# Shaping a nanobody against a DUF2750 protein

Let's begin with a tryptophan. It sat in a helix of our target, a bacterial DUF2750 domain-containing protein, where two loops of the starting nanobody met it.

The target sequence: MSQSGSQAAAFFREVRQSRVVWLVRDNDGMPTHLSADDTRSLPFWSTSARAQRAAKIWGHGLRVESMPLETWRDRELPDYARDGLKIGINWSGSRLVGWDFTPLEVLNRLAAAD

The starting nanobody: EVQLLESGGGEVQPGGSLRLSCAASGFTFGSSEMSWYRQAPGKQREWVSTIYSSGNTPYAESVKGRFTISRDNAKNTLYLQMSSLRAEDTAVYYCAKEPFIKGGSGSGGKGYVYWGQGTLVTVKP

Modelled complex:
Amino acid sequence: MSQSGSQAAAFFREVRQSRVVWLVRDNDGMPTHLSADDTRSLPFWSTSARAQRAAKIWGHGLRVESMPLETWRDRELPDYARDGLKIGINWSGSRLVGWDFTPLEVLNRLAAAD
Amino acid sequence: EVQLLESGGGEVQPGGSLRLSCAASGFTFGSSEMSWYRQAPGKQREWVSTIYSSGNTPYAESVKGRFTISRDNAKNTLYLQMSSLRAEDTAVYYCAKEPFIKGGSGSGGKGYVYWGQGTLVTVKP
Repeated sequence: MSQSGSQAAAFFREVRQSRVVWLVRDNDGMPTHLSADDTRSLPFWSTSARAQRAAKIWGHGLRVESMPLETWRDRELPDYARDGLKIGINWSGSRLVGWDFTPLEVLNRLAAAD
Repeated sequence: EVQLLESGGGEVQPGGSLRLSCAASGFTFGSSEMSWYRQAPGKQREWVSTIYSSGNTPYAESVKGRFTISRDNAKNTLYLQMSSLRAEDTAVYYCAKEPFIKGGSGSGGKGYVYWGQGTLVTVKP
């Protein structure tokens, strides 16, 4: 299993246990990456520590924030799907890379576990 | 309004060097994530390098050790210093401002991609 795939599996395990999803942002929103197909990915993390490490890589006054898993799953993911956005999962390292999923893929992964 | 204007492209021999510049306006430059991309004829656009406000500067493997991204926040200018150029580096090089997105807005990720017009780098065979 690739490092990115292992980090993706950890995301789903960790958020099921904690019921919390983490993000970083400022007043302009969340940072993004552009994929080769011109789709923007919004990143989320399964723990505060993961989000804090990622925020340091970006380097300006990003706040680490959280929301309930249910709010993310039921309200945010459908909105992201409508806007054609993808979901970055536990991005890490100096390049801030990881698996990117469609919101539907994330919803399916959340539903498949129990 | 976000504006990005690349310059510094041209023809160069293999092994040569060029410095690209991108003049930026219409946003807070020093806190922005800025990137260089390139597109060779008939190929997909390829990420080259990013500079974060932290000073962290990752590179694509194909250019690591040969290209250096930098910025001058006082001049609102992004740079790409290219050295040891090869024929495969021939491309139009684009400056890009990476947006922050609030999510769930009608503006989606595709509506806020800010690109310059590009500057052509040709490495002669």

Every structure and outcome here reflects how a prediction model saw the interface, with nothing measured in a lab. Each candidate carried one swap in the nanobody and was compared with the parent sequence, meaning the best design up to that point. Numbering runs sequentially along each chain, which makes our target tryptophan Trp58.

## 1. p.Lys110Phe

Our first candidate, p.Lys110Phe in CDR3, was predicted to impair binding. The lysine had no steady partner on the target, yet with phenylalanine the nanobody could not be placed confidently. The contacts offered no explanation.

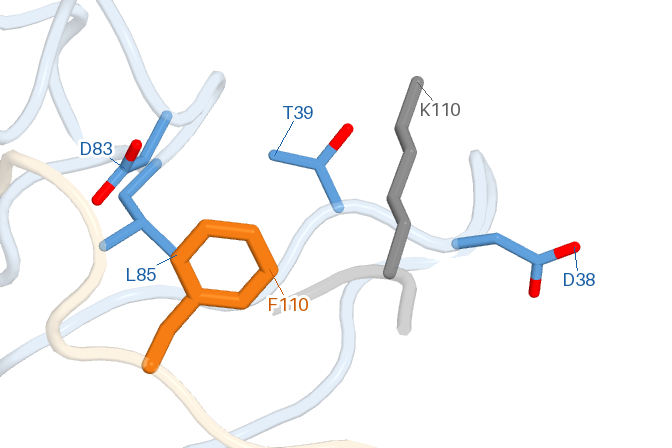
Here p.Lys110Phe is laid onto the parent's pose, with the old side chain gray, the new one orange, and target Asp38, Thr39, Asp83 and Leu85 blue. Here and below, any dashes link polar atoms that lie close in one sampled model; the text goes by what most predictions agree on, which may be fewer bonds.

## 2. p.Lys110Tyr

With p.Lys110Tyr, the modelled interaction also got weaker, and the pose was again uncertain. Perhaps this part of the loop preferred a flexible, charged side chain to an aromatic ring. Lysine stayed.

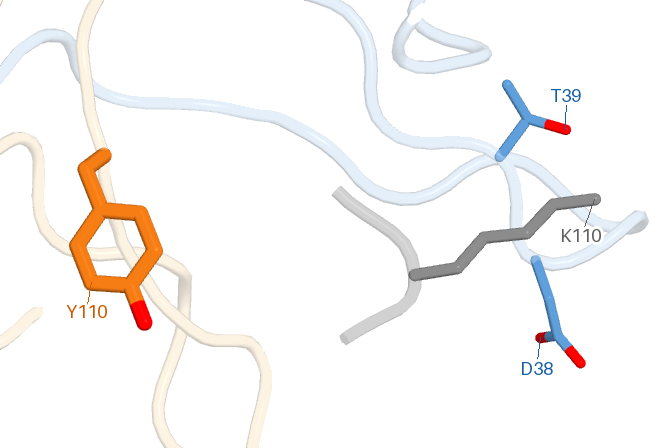
The p.Lys110Tyr candidate is overlaid on the parent's pose beside target Asp38 and Thr39.

## 3. p.Gly103Pro

Elsewhere in CDR3, p.Gly103Pro was predicted to improve binding and joined the parent sequence. Glycine had only grazed the target, whereas proline rested against its Met30, Leu42 and Tyr80. The ring plausibly covered this hydrophobic patch while stiffening the loop. Nearby, the nanobody's Ile101 traded contact with target Arg40 for Leu85.

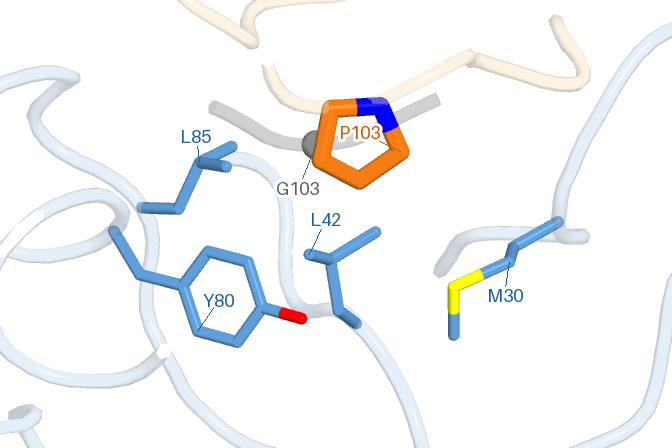
We see p.Gly103Pro among target Met30, Leu42, Tyr80 and Leu85.

## 4. p.Ile101Arg

The CDR3 swap p.Ile101Arg left the nanobody far less likely to bind, by the model. Isoleucine had made a backbone hydrogen bond to target Met30 and nestled against Thr32, Leu42 and Leu85. Arginine yielded no reliable pose, possibly because its long, charged side chain suited that largely nonpolar spot poorly.

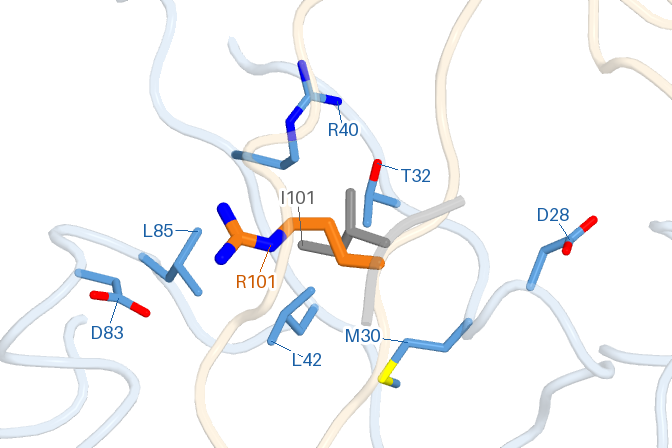
Target residues around p.Ile101Arg include Met30, Thr32, Arg40, Leu42 and Leu85.

## 5. p.Tyr59Arg

In CDR2, p.Tyr59Arg left predicted binding about level and was not kept. Both side chains merely brushed target Arg95. The backbone of nanobody Gly104 gained a hydrogen bond to target Asp83, without evident benefit.

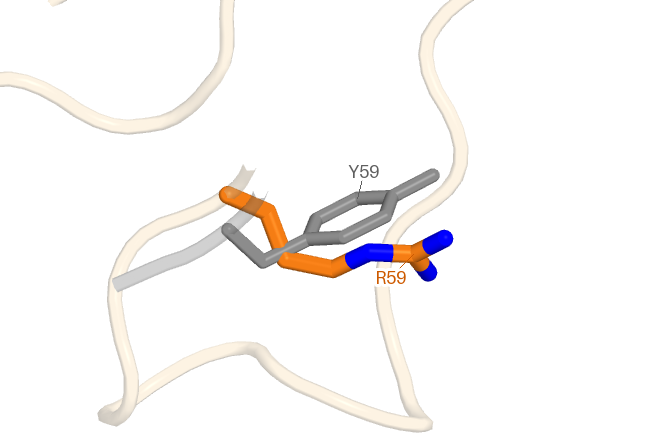
This is p.Tyr59Arg, with no target residue near enough to draw.

## 6. p.Val113Ala

The modelled interaction got stronger with p.Val113Ala in CDR3, and this candidate became the parent sequence. Valine and alanine both lay at the fringe of target Arg40, so the contacts did not explain the gain.

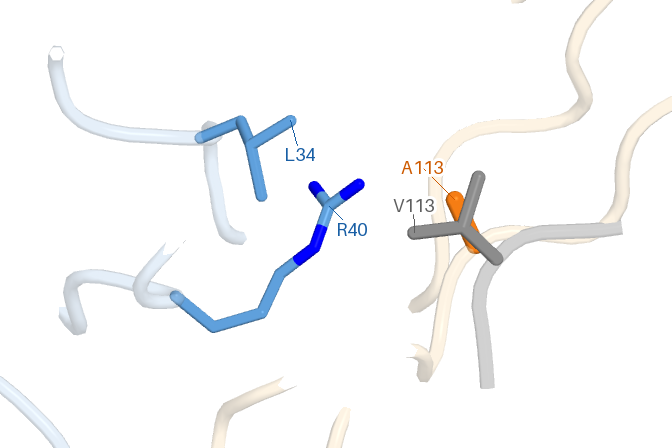
Target Leu34 and Arg40 accompany p.Val113Ala.

## 7. p.Tyr52Asp

Back in CDR2, p.Tyr52Asp was predicted to impair binding. Tyrosine had leaned on target Ile57, Trp58 and Leu96, a hydrophobic surface presumably ill suited to a short acid. Aspartate found no lasting contact and the pose shifted. Some new contacts formed, but nanobody Glu33 lost its bond to target Trp58, and framework Trp47 left target Arg95.

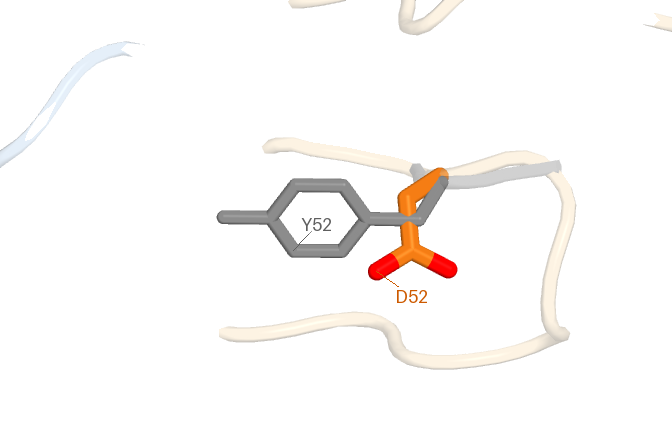
For p.Tyr52Asp, the old binder is laid onto the new pose, with no target residue in drawing range.

## 8. p.Ser53Pro

Next door, p.Ser53Pro made binding more likely, by the model, and was carried forward. Serine had hydrogen-bonded to the backbone of target Trp58. Proline, which has no amide hydrogen, gave up those bonds and settled against target His60. Nanobody Ser31 also reached that histidine, and nanobody Tyr52 bonded to the backbone of target Arg95. The new fit apparently outweighed the lost bonds.

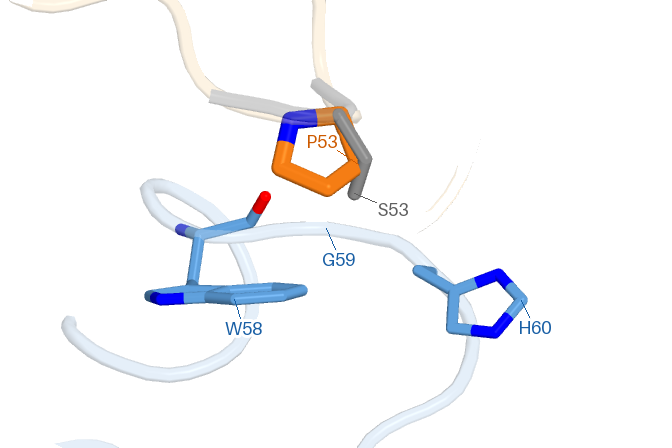
We see p.Ser53Pro beside target Trp58, Gly59 and His60.

## 9. p.Asn56Val

The modelled interaction hardly changed with p.Asn56Val in CDR2. Asparagine had skimmed target Ile57, while valine lay against target Ser94. That added contact brought no clear advantage, and the parent sequence stood.

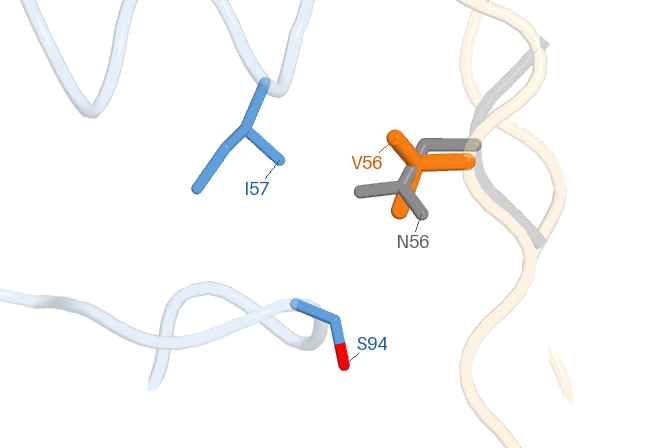
Here p.Asn56Val appears with target Ile57 and Ser94.

## 10. p.Ile101Asp

With p.Ile101Asp in CDR3, predicted binding weakened. Aspartate kept the backbone bond to target Met30, but replaced isoleucine's contacts on Thr32 and Arg40 with a salt bridge to Arg40. Meanwhile, nanobody Glu98 lost its own bridge to that arginine, so the two acids may have competed. Both charges had now fared worse here, suggesting a preference for nonpolar packing.

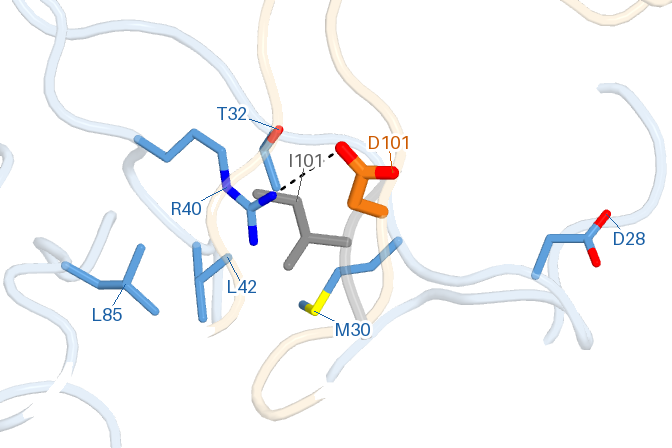
Around p.Ile101Asp are target Asp28, Met30, Thr32, Arg40, Leu42 and Leu85.

## 11. p.Pro99Tyr

The modelled interaction got much weaker with p.Pro99Tyr in CDR3. Tyrosine still touched target Arg40 but kept only one of proline's two hydrogen bonds to Thr32. Further along, nanobody Pro103, Gly104 and Gly109 each lost a contact. Proline's rigidity may have been organizing the whole loop.

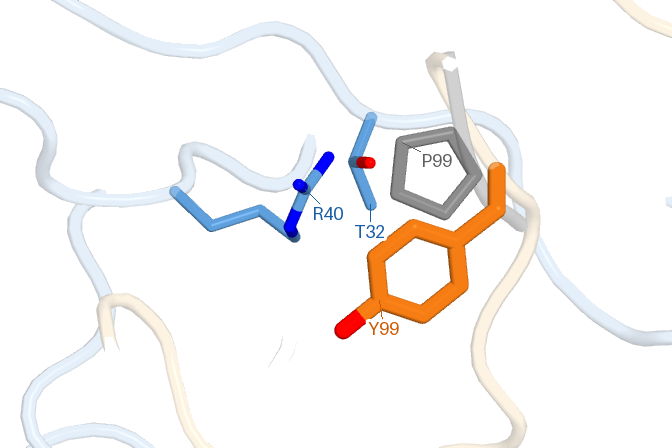
Target Thr32 and Arg40 are drawn with p.Pro99Tyr.

## 12. p.Phe100Met

The neighbouring swap, p.Phe100Met, was predicted to impair binding. Phenylalanine had spread across target Asp26, Asp28, Gly29, Met30, Pro31 and Leu62. Methionine missed Asp26 and Leu62, and nanobody Pro99, Lys102 and Pro103 lost contacts too. A slim, flexible chain seemed a poor substitute for the flat ring.

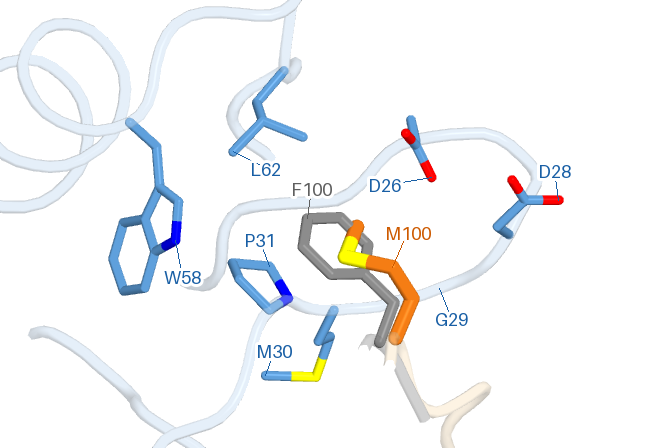
We see p.Phe100Met with target residues including Asp26, Met30, Pro31 and Leu62.

## 13. p.Pro99Trp

By the model, the p.Pro99Trp candidate was far less likely to bind. Where proline had held CDR3 against target Thr32 and Arg40, tryptophan gave no trustworthy placement. As with tyrosine, added bulk or lost rigidity could have been responsible.

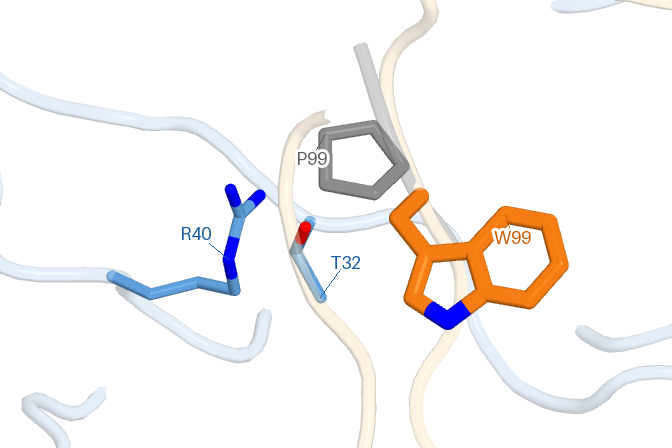
Here p.Pro99Trp is shown with target Thr32 and Arg40.

## 14. p.Pro58Glu

Predicted binding fell sharply with p.Pro58Glu in CDR2. Proline had sat against target Ser94 and Arg95. You might expect glutamate to pair with that arginine, but it made no stable contact. The nanobody shifted, gaining some contacts while losing others, including the salt bridge from framework Arg45 to target Asp38. Shape probably mattered more than charge here.

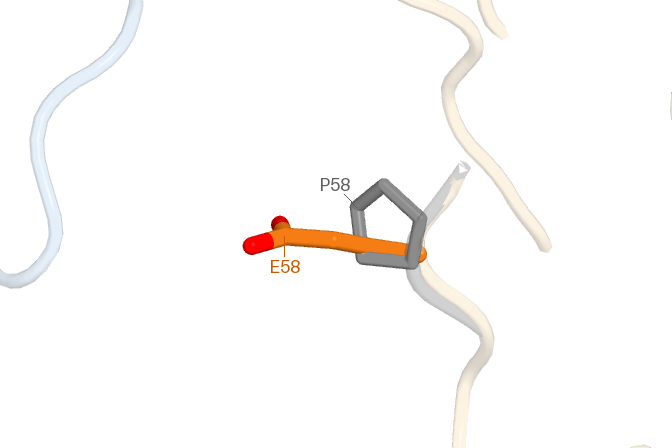
For p.Pro58Glu, the old binder is overlaid on the new pose, with no target residue close enough to show.

## 15. p.Phe100Trp

The CDR3 swap p.Phe100Trp made the modelled interaction far weaker. Tryptophan retained target Asp26, Met30, Pro31 and Leu62 but lost Asp28 and Gly29, while nanobody Pro103, Gly104 and Gly109 each shed a contact. Taken with methionine, this suggested a surface closely matched to phenylalanine.

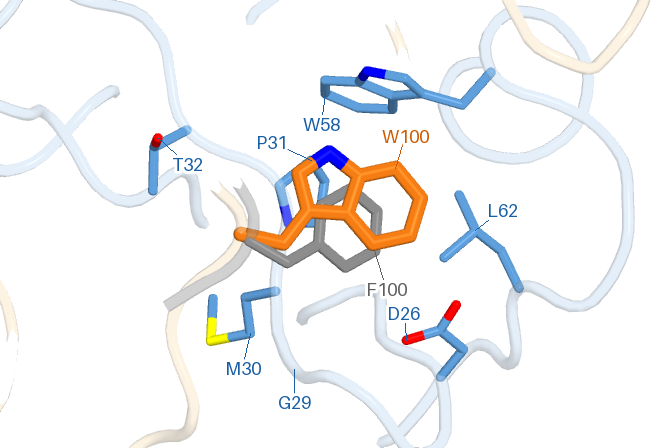
Target residues near p.Phe100Trp include Asp26, Met30, Pro31 and Leu62.

## 16. p.Ser31Met

Over in CDR1, p.Ser31Met made binding less likely, by the model. Methionine touched target His60 as serine had, but nanobody Pro53 lost that histidine, perhaps crowded out by the longer side chain. Nanobody Gly109 also lost its backbone bond to target Arg40.

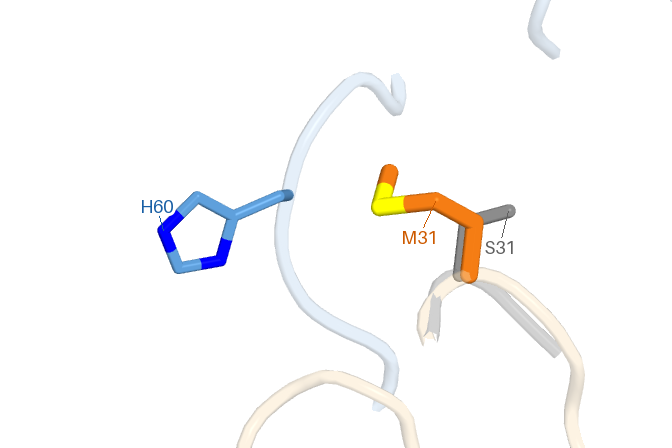
We see p.Ser31Met next to target His60.

## 17. p.Gly108Ala

Predicted binding held about steady with p.Gly108Ala in CDR3. Glycine had grazed target Asp83, and alanine added only glancing contacts with Arg40 and Leu85. The parent sequence kept its glycine.

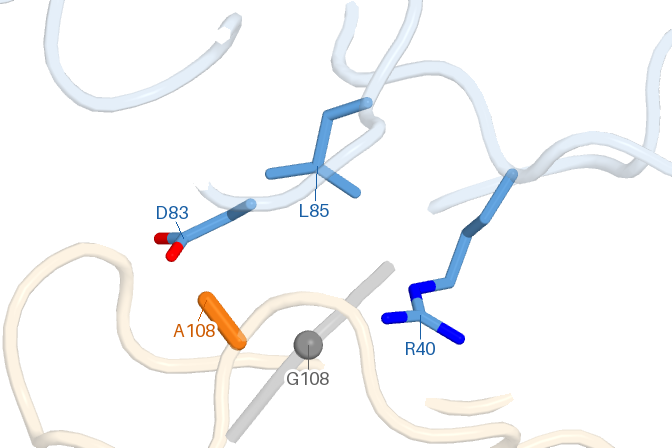
For p.Gly108Ala, the old binder is laid onto the new pose near target Arg40, Asp83 and Leu85.

## 18. p.Gly109Leu

One residue along, p.Gly109Leu made little difference to the modelled interaction and was not retained. Glycine's backbone bonds to target Arg40 and Asp83 gave way to faint contacts with Asp83 and Leu85. Why that cost so little was unclear from the contacts.

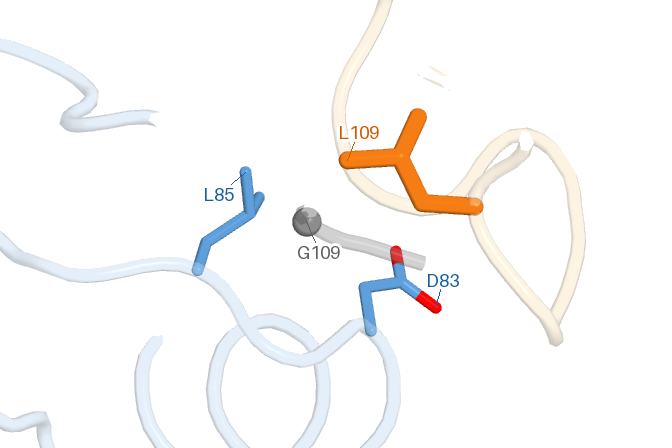
Target Asp83 and Leu85 appear with p.Gly109Leu, the old binder overlaid on the new pose.

## 19. p.Pro53Ile

In CDR2, p.Pro53Ile was predicted to impair binding severely. Isoleucine restored a backbone bond to target Trp58, but both this position and nanobody Ser31 lost target His60. Serine had shown a similar pattern, so the arrangement around the histidine seemed more valuable than that bond.

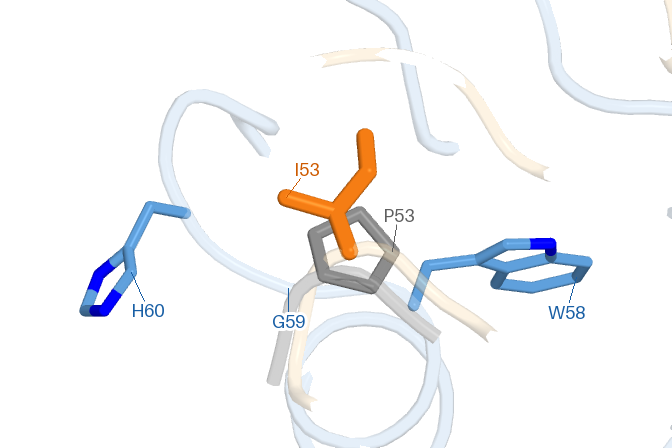
Here p.Pro53Ile is drawn with target Trp58, Gly59 and His60.

## What this target wants

The best design combined p.Gly103Pro, p.Val113Ala and p.Ser53Pro. By the model, it was far more likely to bind than the start, although confidence in its interface was moderate.

Its sequence: EVQLLESGGGEVQPGGSLRLSCAASGFTFGSSEMSWYRQAPGKQREWVSTIYPSGNTPYAESVKGRFTISRDNAKNTLYLQMSSLRAEDTAVYYCAKEPFIKPGSGSGGKGYAYWGQGTLVTVKP

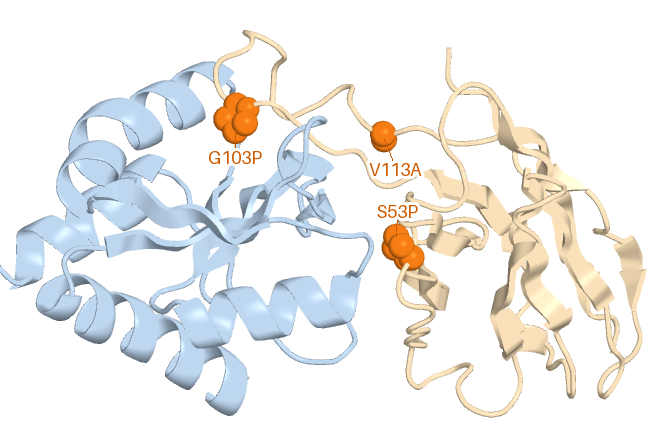
The whole complex shows the target in pale blue and the nanobody in pale orange, with side chains changed from the start as orange spheres.

So what did the predictions favor? In CDR3, they favored a rigid Pro99 beside target Thr32, the ring of Phe100 across the target loop around Met30, a nonpolar Ile101, and Pro103 on target Met30, Leu42 and Tyr80. They also preferred alanine to valine at nanobody position 113 and lysine to aromatics at 110, for reasons the contacts left open.

In CDR2, they favored aromatic Tyr52 against target Trp58 and Leu96, and compact prolines at 53 and 58 against target His60 and Arg95 respectively, with a small Ser31 alongside in CDR1. Salt bridges from nanobody Glu98 and Arg45 to target Arg40 and Asp38 accompanied that packing.

Nanobody positions 56, 59, 108 and 109 each tolerated the one swap tried. The predictions argued against acids at 52 and 58, either charge at 101, bulkier residues at 31, 53 and 99, and a slimmer or larger replacement for Phe100. Above all, they favored closely fitting side chains on loops braced by proline.